# A two-helix minibinder on a calponin-homology protein

The starting design is a 65-residue minibinder that lays two helices against a calponin-homology (CH) domain-containing protein from Bdelloidea. All structures here are modelled, and every verdict on binding is a prediction drawn from them, not a measurement.

Target: MSGRNVRGGPGAAGGAKAAFSMFQQKDVAAGGTGKVSSEGGTGAPTNPSSIKDRLLHWCQHITKGHNHVNVTNFSSSWADGMAFCALVHHYLPNAIDYDSLNPKDRRKNFEVAFKAAEDNGCAPLLEVNDMILMGDKPDWKCVFTYIQSLYKHFVMVPEAMAARAAAAQASGK

Starting design: QSSSSLAGLSIEERLDVRFAGVEILDILAKAVVKLKKQERETGEPTPADEVYSQIFELFLEFFNQ

Backbone model:
């Protein structure tokens, strides 16, 4: 996938990587040779800030009602591990005894959340010791990347599997 | 088979592409986290931001608004 090169428009047919662009490679090249995304900002998937806002709003929605959690960013809001526990508890309520958690026990909170997610098939991207060492302002790109991976696991994959099952049912096999 | 398949791909083929994209996201996500850790430990730049941008582009393609 070299979707970053200039393609003057939607003609992304060809090569094995073209298959990834079938879901709407609409941007033009960002390489500065005069080809730019002509999307114009309306409904276009080219605005990184709007994706961060959408994932932030998702985090806020799914952690709503969990004590000790107020997600406002992808760094300090995650520093004590409670937000990770709340996110995982929302999808896996039996994997985490949320009401027993203590915001002060950061190591335990990371251990509980990351293990529950990994036991459910999430990629184990973050290490507890690294989160502890990063302290009150963990690297936001590391946190954001893990949140995207959790979104992929809890939202994207189940939706795709449901679509595949519906397609198989329609074929009667 | 899709009745208006402009890309020429069936529903199953489009789902296969979506699942392949999910696997690529995992590979790139691991790379970002490792490279960011390397930057913190060594103080030397890495291509972490470039890899991060690729994850972002893939994510956009699959969860287009």
């Amino acid at each position: 996938m070299s979707g970053r090169n200039v393609r003057g428009g939607p003609g992304a047919a060809g090569g094995a990587k073209a298959a990834f662009s079938m879901f709407q490679q609409k941007d033009v090249a960002a390489g500065g040779t005069g080809k730019v995304s002509s999307e114009g900002g309306t409904g276009a998937p080219t605005n990184p800030s709007s994706i961060k806002d959408r994932l932030l709003h998702w985090c806020q929605h799914i952690t709503k009602g969990h004590n000790h959690v107020n997600v406002t960013n992808f760094s300090s809001s995650w520093a004590d591990g409670m937000a990770f526990c709340a996110l995982v508890h929302h999808y896996l309520p039996n994997a985490i005894d949320y009401d027993s958690l203590n915001p002060k026990d950061r190591r335990k909170n990371f251990e509980v959340a990351f293990k529950a997610a990994e036991d459910n098939g999430c990629a184990p991207l973050l290490e507890v010791n690294d989160m502890i060492l990063m302290g009150d302002k963990p690297d936001w790109k590391c946190v954001f990347t893990y949140i995207q991976s959790l979104y992929k696991h809890f939202v994207m994959v189940p939706e795709a599997m449901a679509a595949r099952a519906a397609a198989a049912q329609a074929s009667g096999k | 088979q899709s009745s208006s398949s402009l890309a020429g791909l069936s529903i199953e083929e489009r789902l296969d592409v979506r699942f392949a994209g999910v696997e690529i996201l995992d590979i790139l996500a691991k790379a970002v986290v490792k490279l960011k850790k390397q930057e913190r430990e060594t103080g030397e730049p890495t291509p972490a931001d470039e890899v991060y941008s690729q994850i972002f582009e893939l994510f956009l393609e699959f969860f287009n608004q």

Binder helix 1 runs from the target's Arg164, past Lys152 and Leu125, to Met134. Helix 2 starts near the target's Trp140 and Lys141, then presents a hydrophobic face to its Ile51 and Met156. Substitutions always refer to the binder.

## Along helix 1

Q: Evaluate L9I/R40M against the start: is it predicted to be a better binder, a worse one, or equivalent?

A: Worse. Binder Met40 keeps the arginine's contact with target Met134 but lacks its charge, while Ile9, in a previously unengaged binder loop, reaches target Ala30 and Gly31. The binder shifts, and its Ala29 leaves target Leu125. Neither substitution can be blamed alone.

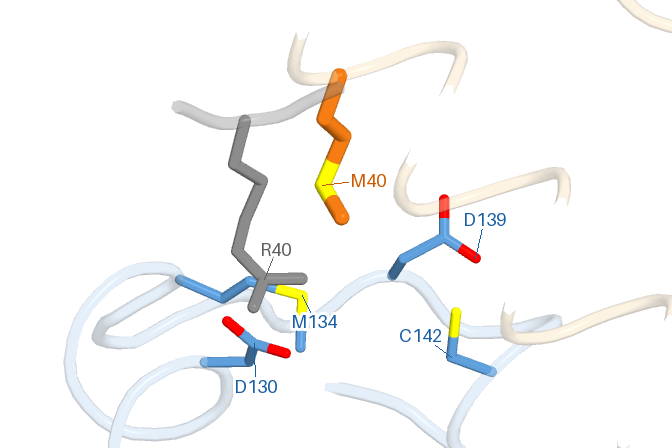
R40M near target Asp130 and Met134, with the old side chain gray, the new one orange and target residues blue. Throughout, dashed lines are the polar contacts of just the one model drawn; the discussion ignores those that don't recur across predictions.

Q: Is I11L expected to let the binder engage the target more strongly?

A: No, about as strongly. Binder Leu11 rests on target Ala167, which isoleucine only grazes, but the two side chains are chemically much alike. The start remains the best design so far.

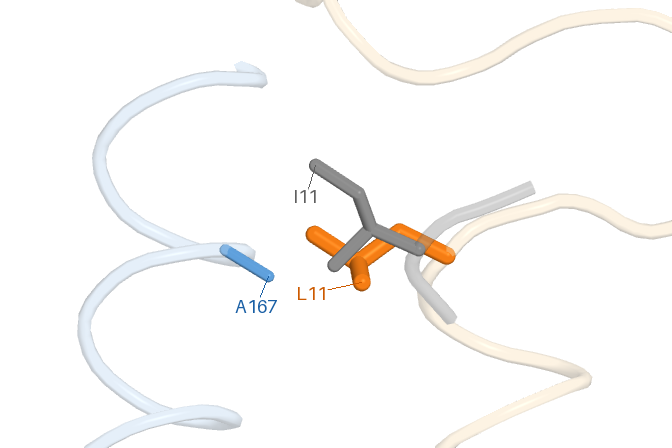
I11L beside target Ala167.

## Helix 2 and the start of helix 1

Q: Plainly, does F56Q/L60E help or harm predicted binding?

A: It helps greatly, and this mutant becomes the best design so far. Binder position 56 trades packing on target Asn47, Pro48 and Ile51 for a hydrogen bond to Gln148. Position 60 leaves target Pro45 and Thr46 but stays on Ile51. The polar pair may let helix 2 settle into a better pose, though their contributions cannot be separated.

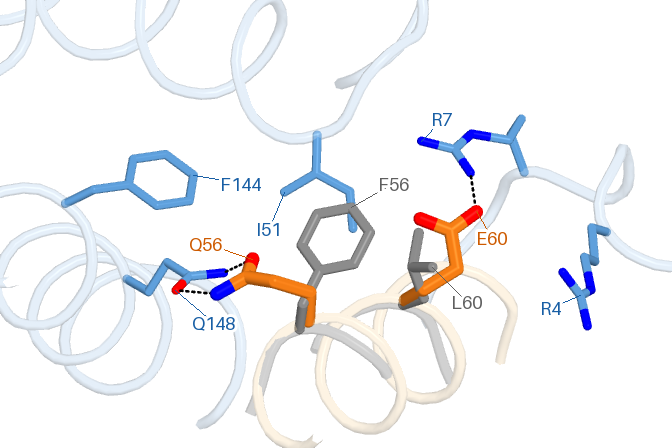
F56Q/L60E with target Ile51, Phe144 and Gln148, the old binder overlaid on the new pose.

Q: Is L15Q/Q56W favourable or unfavourable for modelled binding?

A: Strongly unfavourable. Binder Trp56 loses the hydrogen bond to target Gln148 and returns to the patch that phenylalanine occupies in the start. Binder Gln15 puts a polar group where leucine lies against target Ala160 and Arg164. A large aromatic at 56 seems a poor fit, but either substitution could contribute.

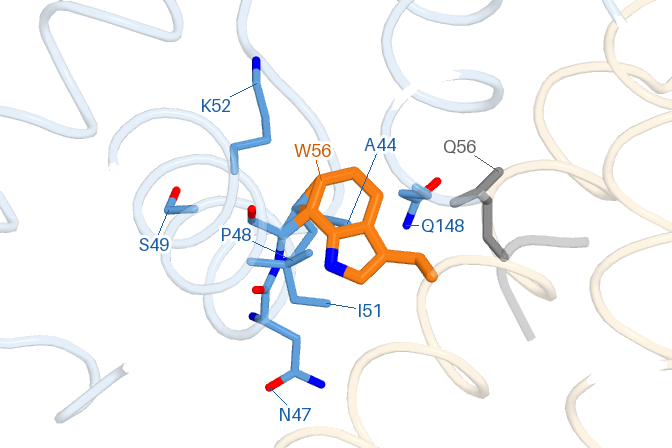
Q56W with target Asn47, Pro48, Ile51, Lys52 and Gln148.

Q: True or false: the E12S mutant is predicted to bind less tightly than the best design so far.

A: False; predicted binding is roughly equal. Binder Glu12 only brushes target Arg164 and serine has no lasting partner, so there is probably little to lose.

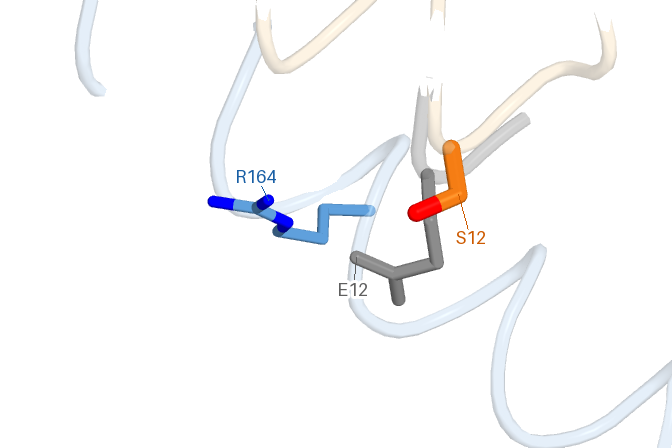
E12S near target Arg164, the old binder overlaid on the new pose.

## The middle of the interface

Q: Evaluate I55Y: a better, worse or equivalent binder in the model?

A: Better, and it is carried forward. On binder helix 2, Ile55 hardly reaches target Thr145 and Gln148, whereas tyrosine lies against both. The longer, flat side chain plausibly fills space over these polar residues.

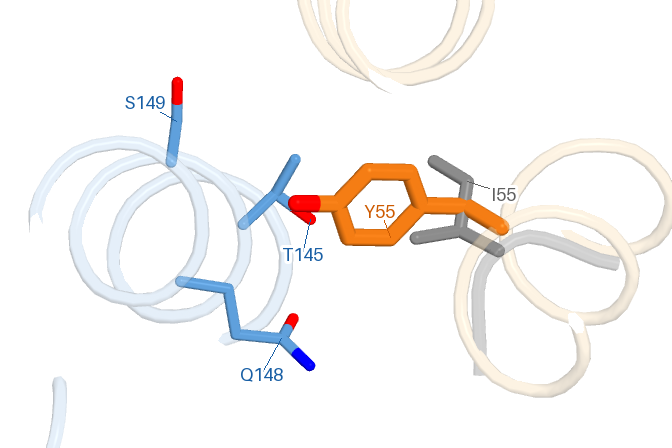
I55Y with target Thr145 and Gln148, the old binder overlaid on the new pose.

Q: Is V22F predicted to let the binder engage the target more strongly?

A: Yes, more strongly, and it too is kept. Binder Phe22 retains valine's contacts with target Lys152 and Val157, extends to Met156 and Ala160, and adds a backbone hydrogen bond with Lys152. The ring likely covers this largely hydrophobic patch more fully. As the pose adjusts, binder Asn64 also hydrogen-bonds to target Arg54.

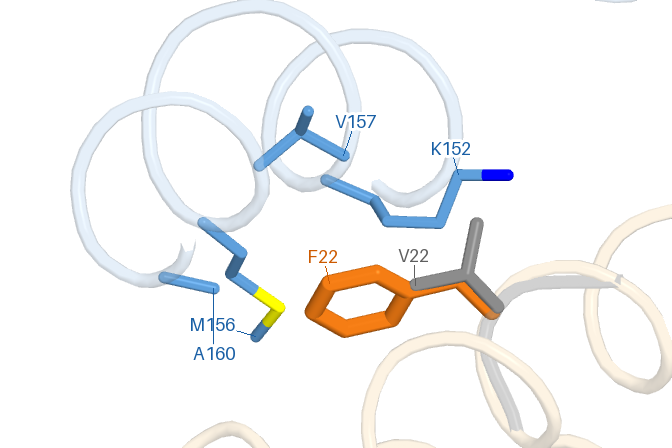
V22F with target Lys152, Met156, Val157 and Ala160, the old binder overlaid on the new pose.

Q: Does Y55H help or harm computed binding?

A: Neither, really. Histidine covers target Thr145 and Gln148 as tyrosine does, suggesting that either polar ring serves. The binder keeps Tyr55.

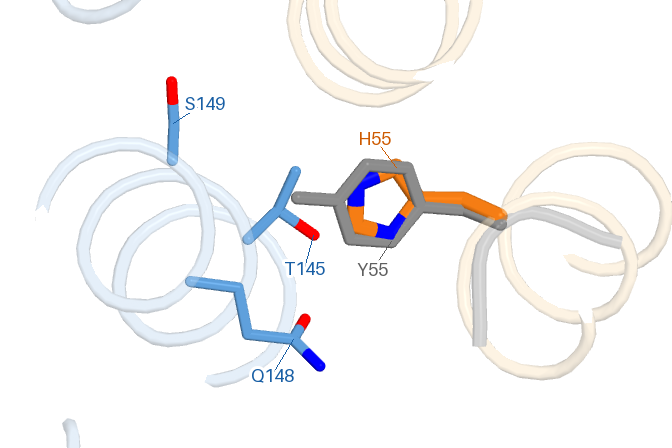
Y55H against target Thr145, Gln148 and Ser149.

## Toward the helix ends

Q: State whether E12D/R40E is favourable or unfavourable for predicted binding.

A: Neither; it looks neutral. Binder Asp12 turns a packing contact with target Arg164 into a salt bridge. At the other end of helix 1, Glu40 gives up arginine's salt bridge to target Asp130 and its contact with Met134. Gain and loss may cancel.

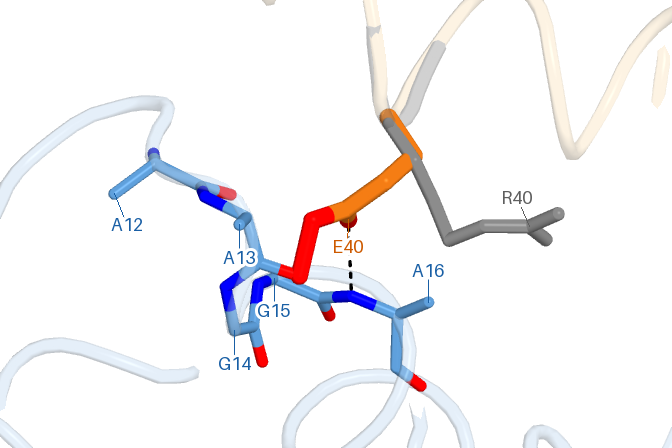
R40E with target Ala12 through Ala16, the old binder overlaid on the new pose.

Q: True or false: E60A/F63I is expected to bind less tightly than the best design so far.

A: False; the two are predicted to be roughly equal. Binder Ala60 only skims target Ile51, on which glutamate rests. Binder Ile63 loses target Leu55 but holds Ile51, Arg54, Tyr151 and Met156, adding a backbone hydrogen bond with Arg54. A smaller hydrophobic residue apparently suffices here.

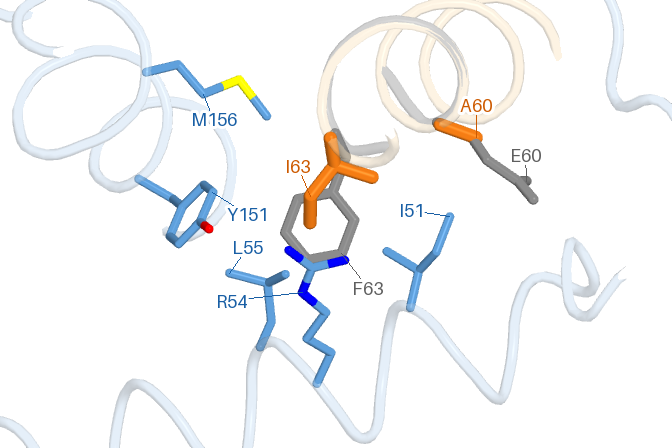
E60A/F63I with target Ile51, Arg54, Leu55, Tyr151 and Met156, the old binder overlaid on the new pose.

Q: Evaluate E60S: is the predicted binder better, worse or equivalent?

A: Equivalent. Serine, like alanine, nearly loses contact with target Ile51. This suggests that binder position 60 needs neither glutamate's length nor its charge.

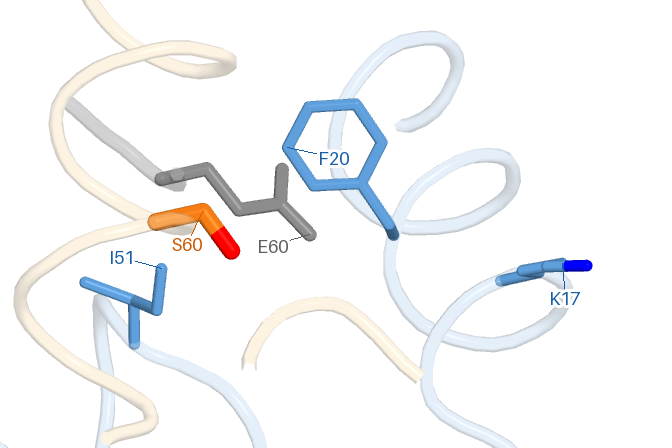
E60S with target Lys17, Phe20 and Ile51.

Q: In the model, will R14T/K36D let the binder engage the target more strongly?

A: No, about as strongly. Binder position 14 has no stable partner either way. Position 36 stays on target Cys142 but swaps one like-charge neighbour for another: lysine sits near target Lys141, aspartate near Asp139. Neither charge seems ideal for this mixed patch.

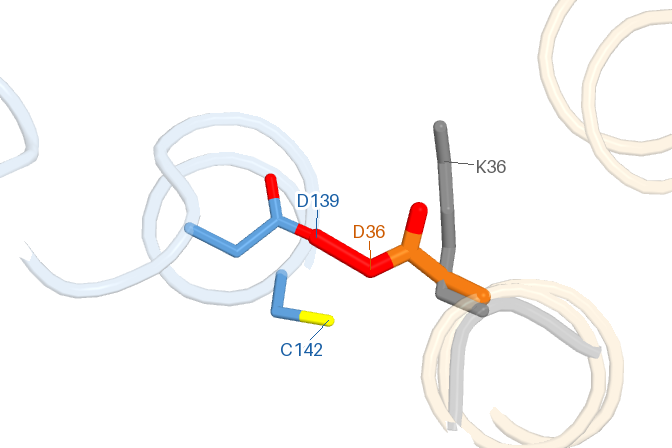
K36D with target Asp139 and Cys142, the old binder overlaid on the new pose.

## Around the target's Lys141 and Lys152

Q: Plainly, does Y52F help or harm predicted binding?

A: Neither, really. Binder Phe52 keeps tyrosine's contacts with target Trp140 and Lys141 and adds Phe144. The hydroxyl appears dispensable.

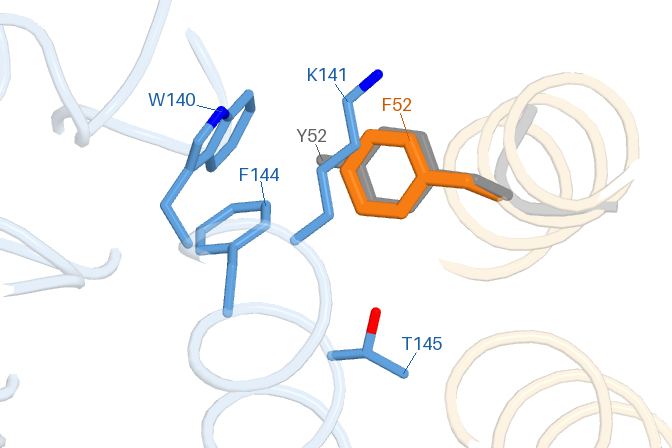
Y52F against target Trp140, Lys141 and Phe144.

Q: Is R14L/D26Y favourable or unfavourable for computed binding?

A: Strongly unfavourable. Binder Tyr26 lies against target Ala123, Leu125 and Ser149, but aspartate's salt bridge to Lys152 is gone. The pose moves, and binder Phe22 loses its backbone hydrogen bond with that same lysine. Since binder position 14 remains unengaged, D26Y is the likelier cause, though it is not tested alone.

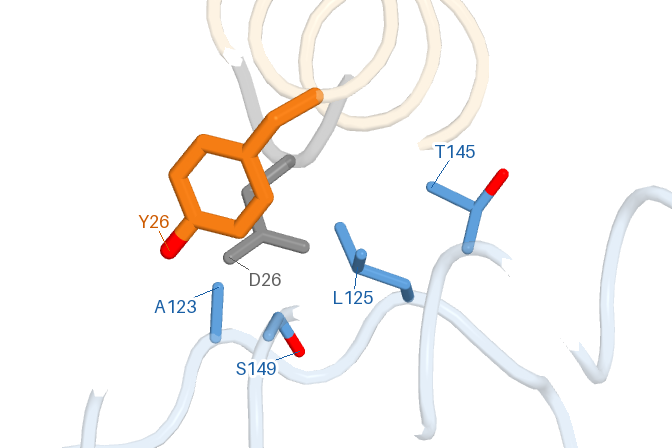
D26Y with target Ala123, Leu125 and Ser149, the old binder overlaid on the new pose.

Q: True or false: the V17R/K36G mutant is predicted to bind less tightly than the best design so far.

A: False; modelled binding is roughly equal. Binder Arg17 reaches target Phe23, where valine has no regular contact. Binder Gly36 sheds most of lysine's packing on target Lys141 and Cys142, but also its like-charge approach to Lys141, so the effects may balance.

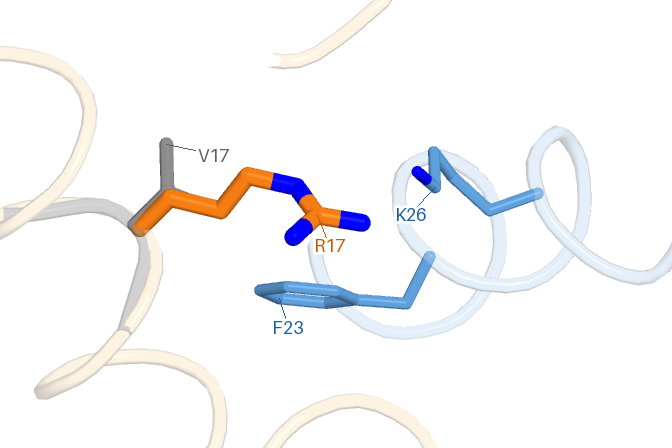
V17R with target Phe23 and Lys26, the old binder overlaid on the new pose.

Q: Evaluate D16F/D26E: better, worse or equivalent in predicted binding?

A: Equivalent. Binder position 16 makes no lasting contact before or after. Binder Glu26 preserves the salt bridge to target Lys152 and also touches Ala123, suggesting that charge matters more here than exact length.

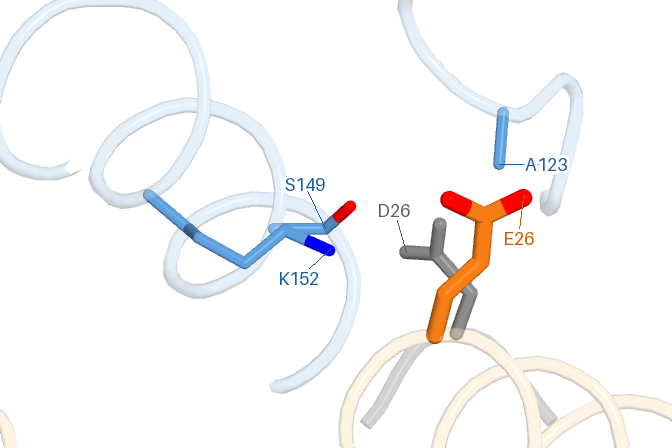
D26E with target Ala123, Ser149 and Lys152.

## The whole interface

The best design overall carries V22F/I55Y/F56Q/L60E. It is predicted to bind far better than the start, and its interface is modelled with confidence.

Final design: QSSSSLAGLSIEERLDVRFAGFEILDILAKAVVKLKKQERETGEPTPADEVYSQYQELFEEFFNQ

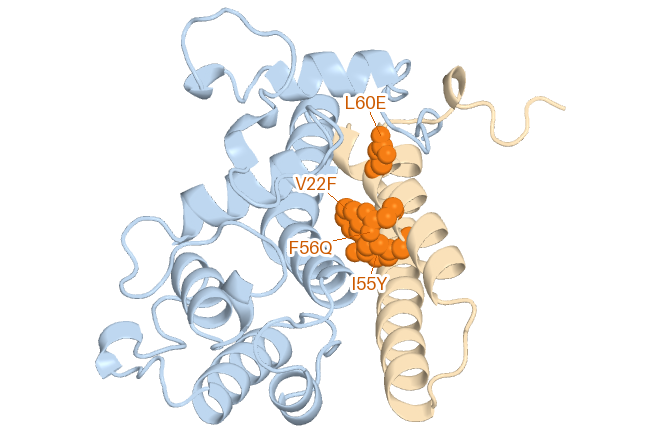
The final complex, with the target pale blue, the binder pale orange and the side chains that differ from the start as orange spheres.

On binder helix 1, the predictions favor a large hydrophobic ring at 22, covering the target's Met156, Val157 and Ala160, and an acidic residue at 26 to pair with its Lys152. Binder Phe19 and Val33 add hydrophobic packing on either side, though neither is varied.

On helix 2, they favor tyrosine or histidine at 55 and glutamine at 56, both meeting target Gln148, alongside a small or polar residue at 60. Position 52 accepts tyrosine or phenylalanine, and 63 accepts phenylalanine or isoleucine.

The predictions argue against bulky aromatics at binder position 56 and against trading the acid at 26 for a ring, although both lessons come from paired substitutions. In each case, added packing appears to be a poor exchange for a well-placed polar interaction.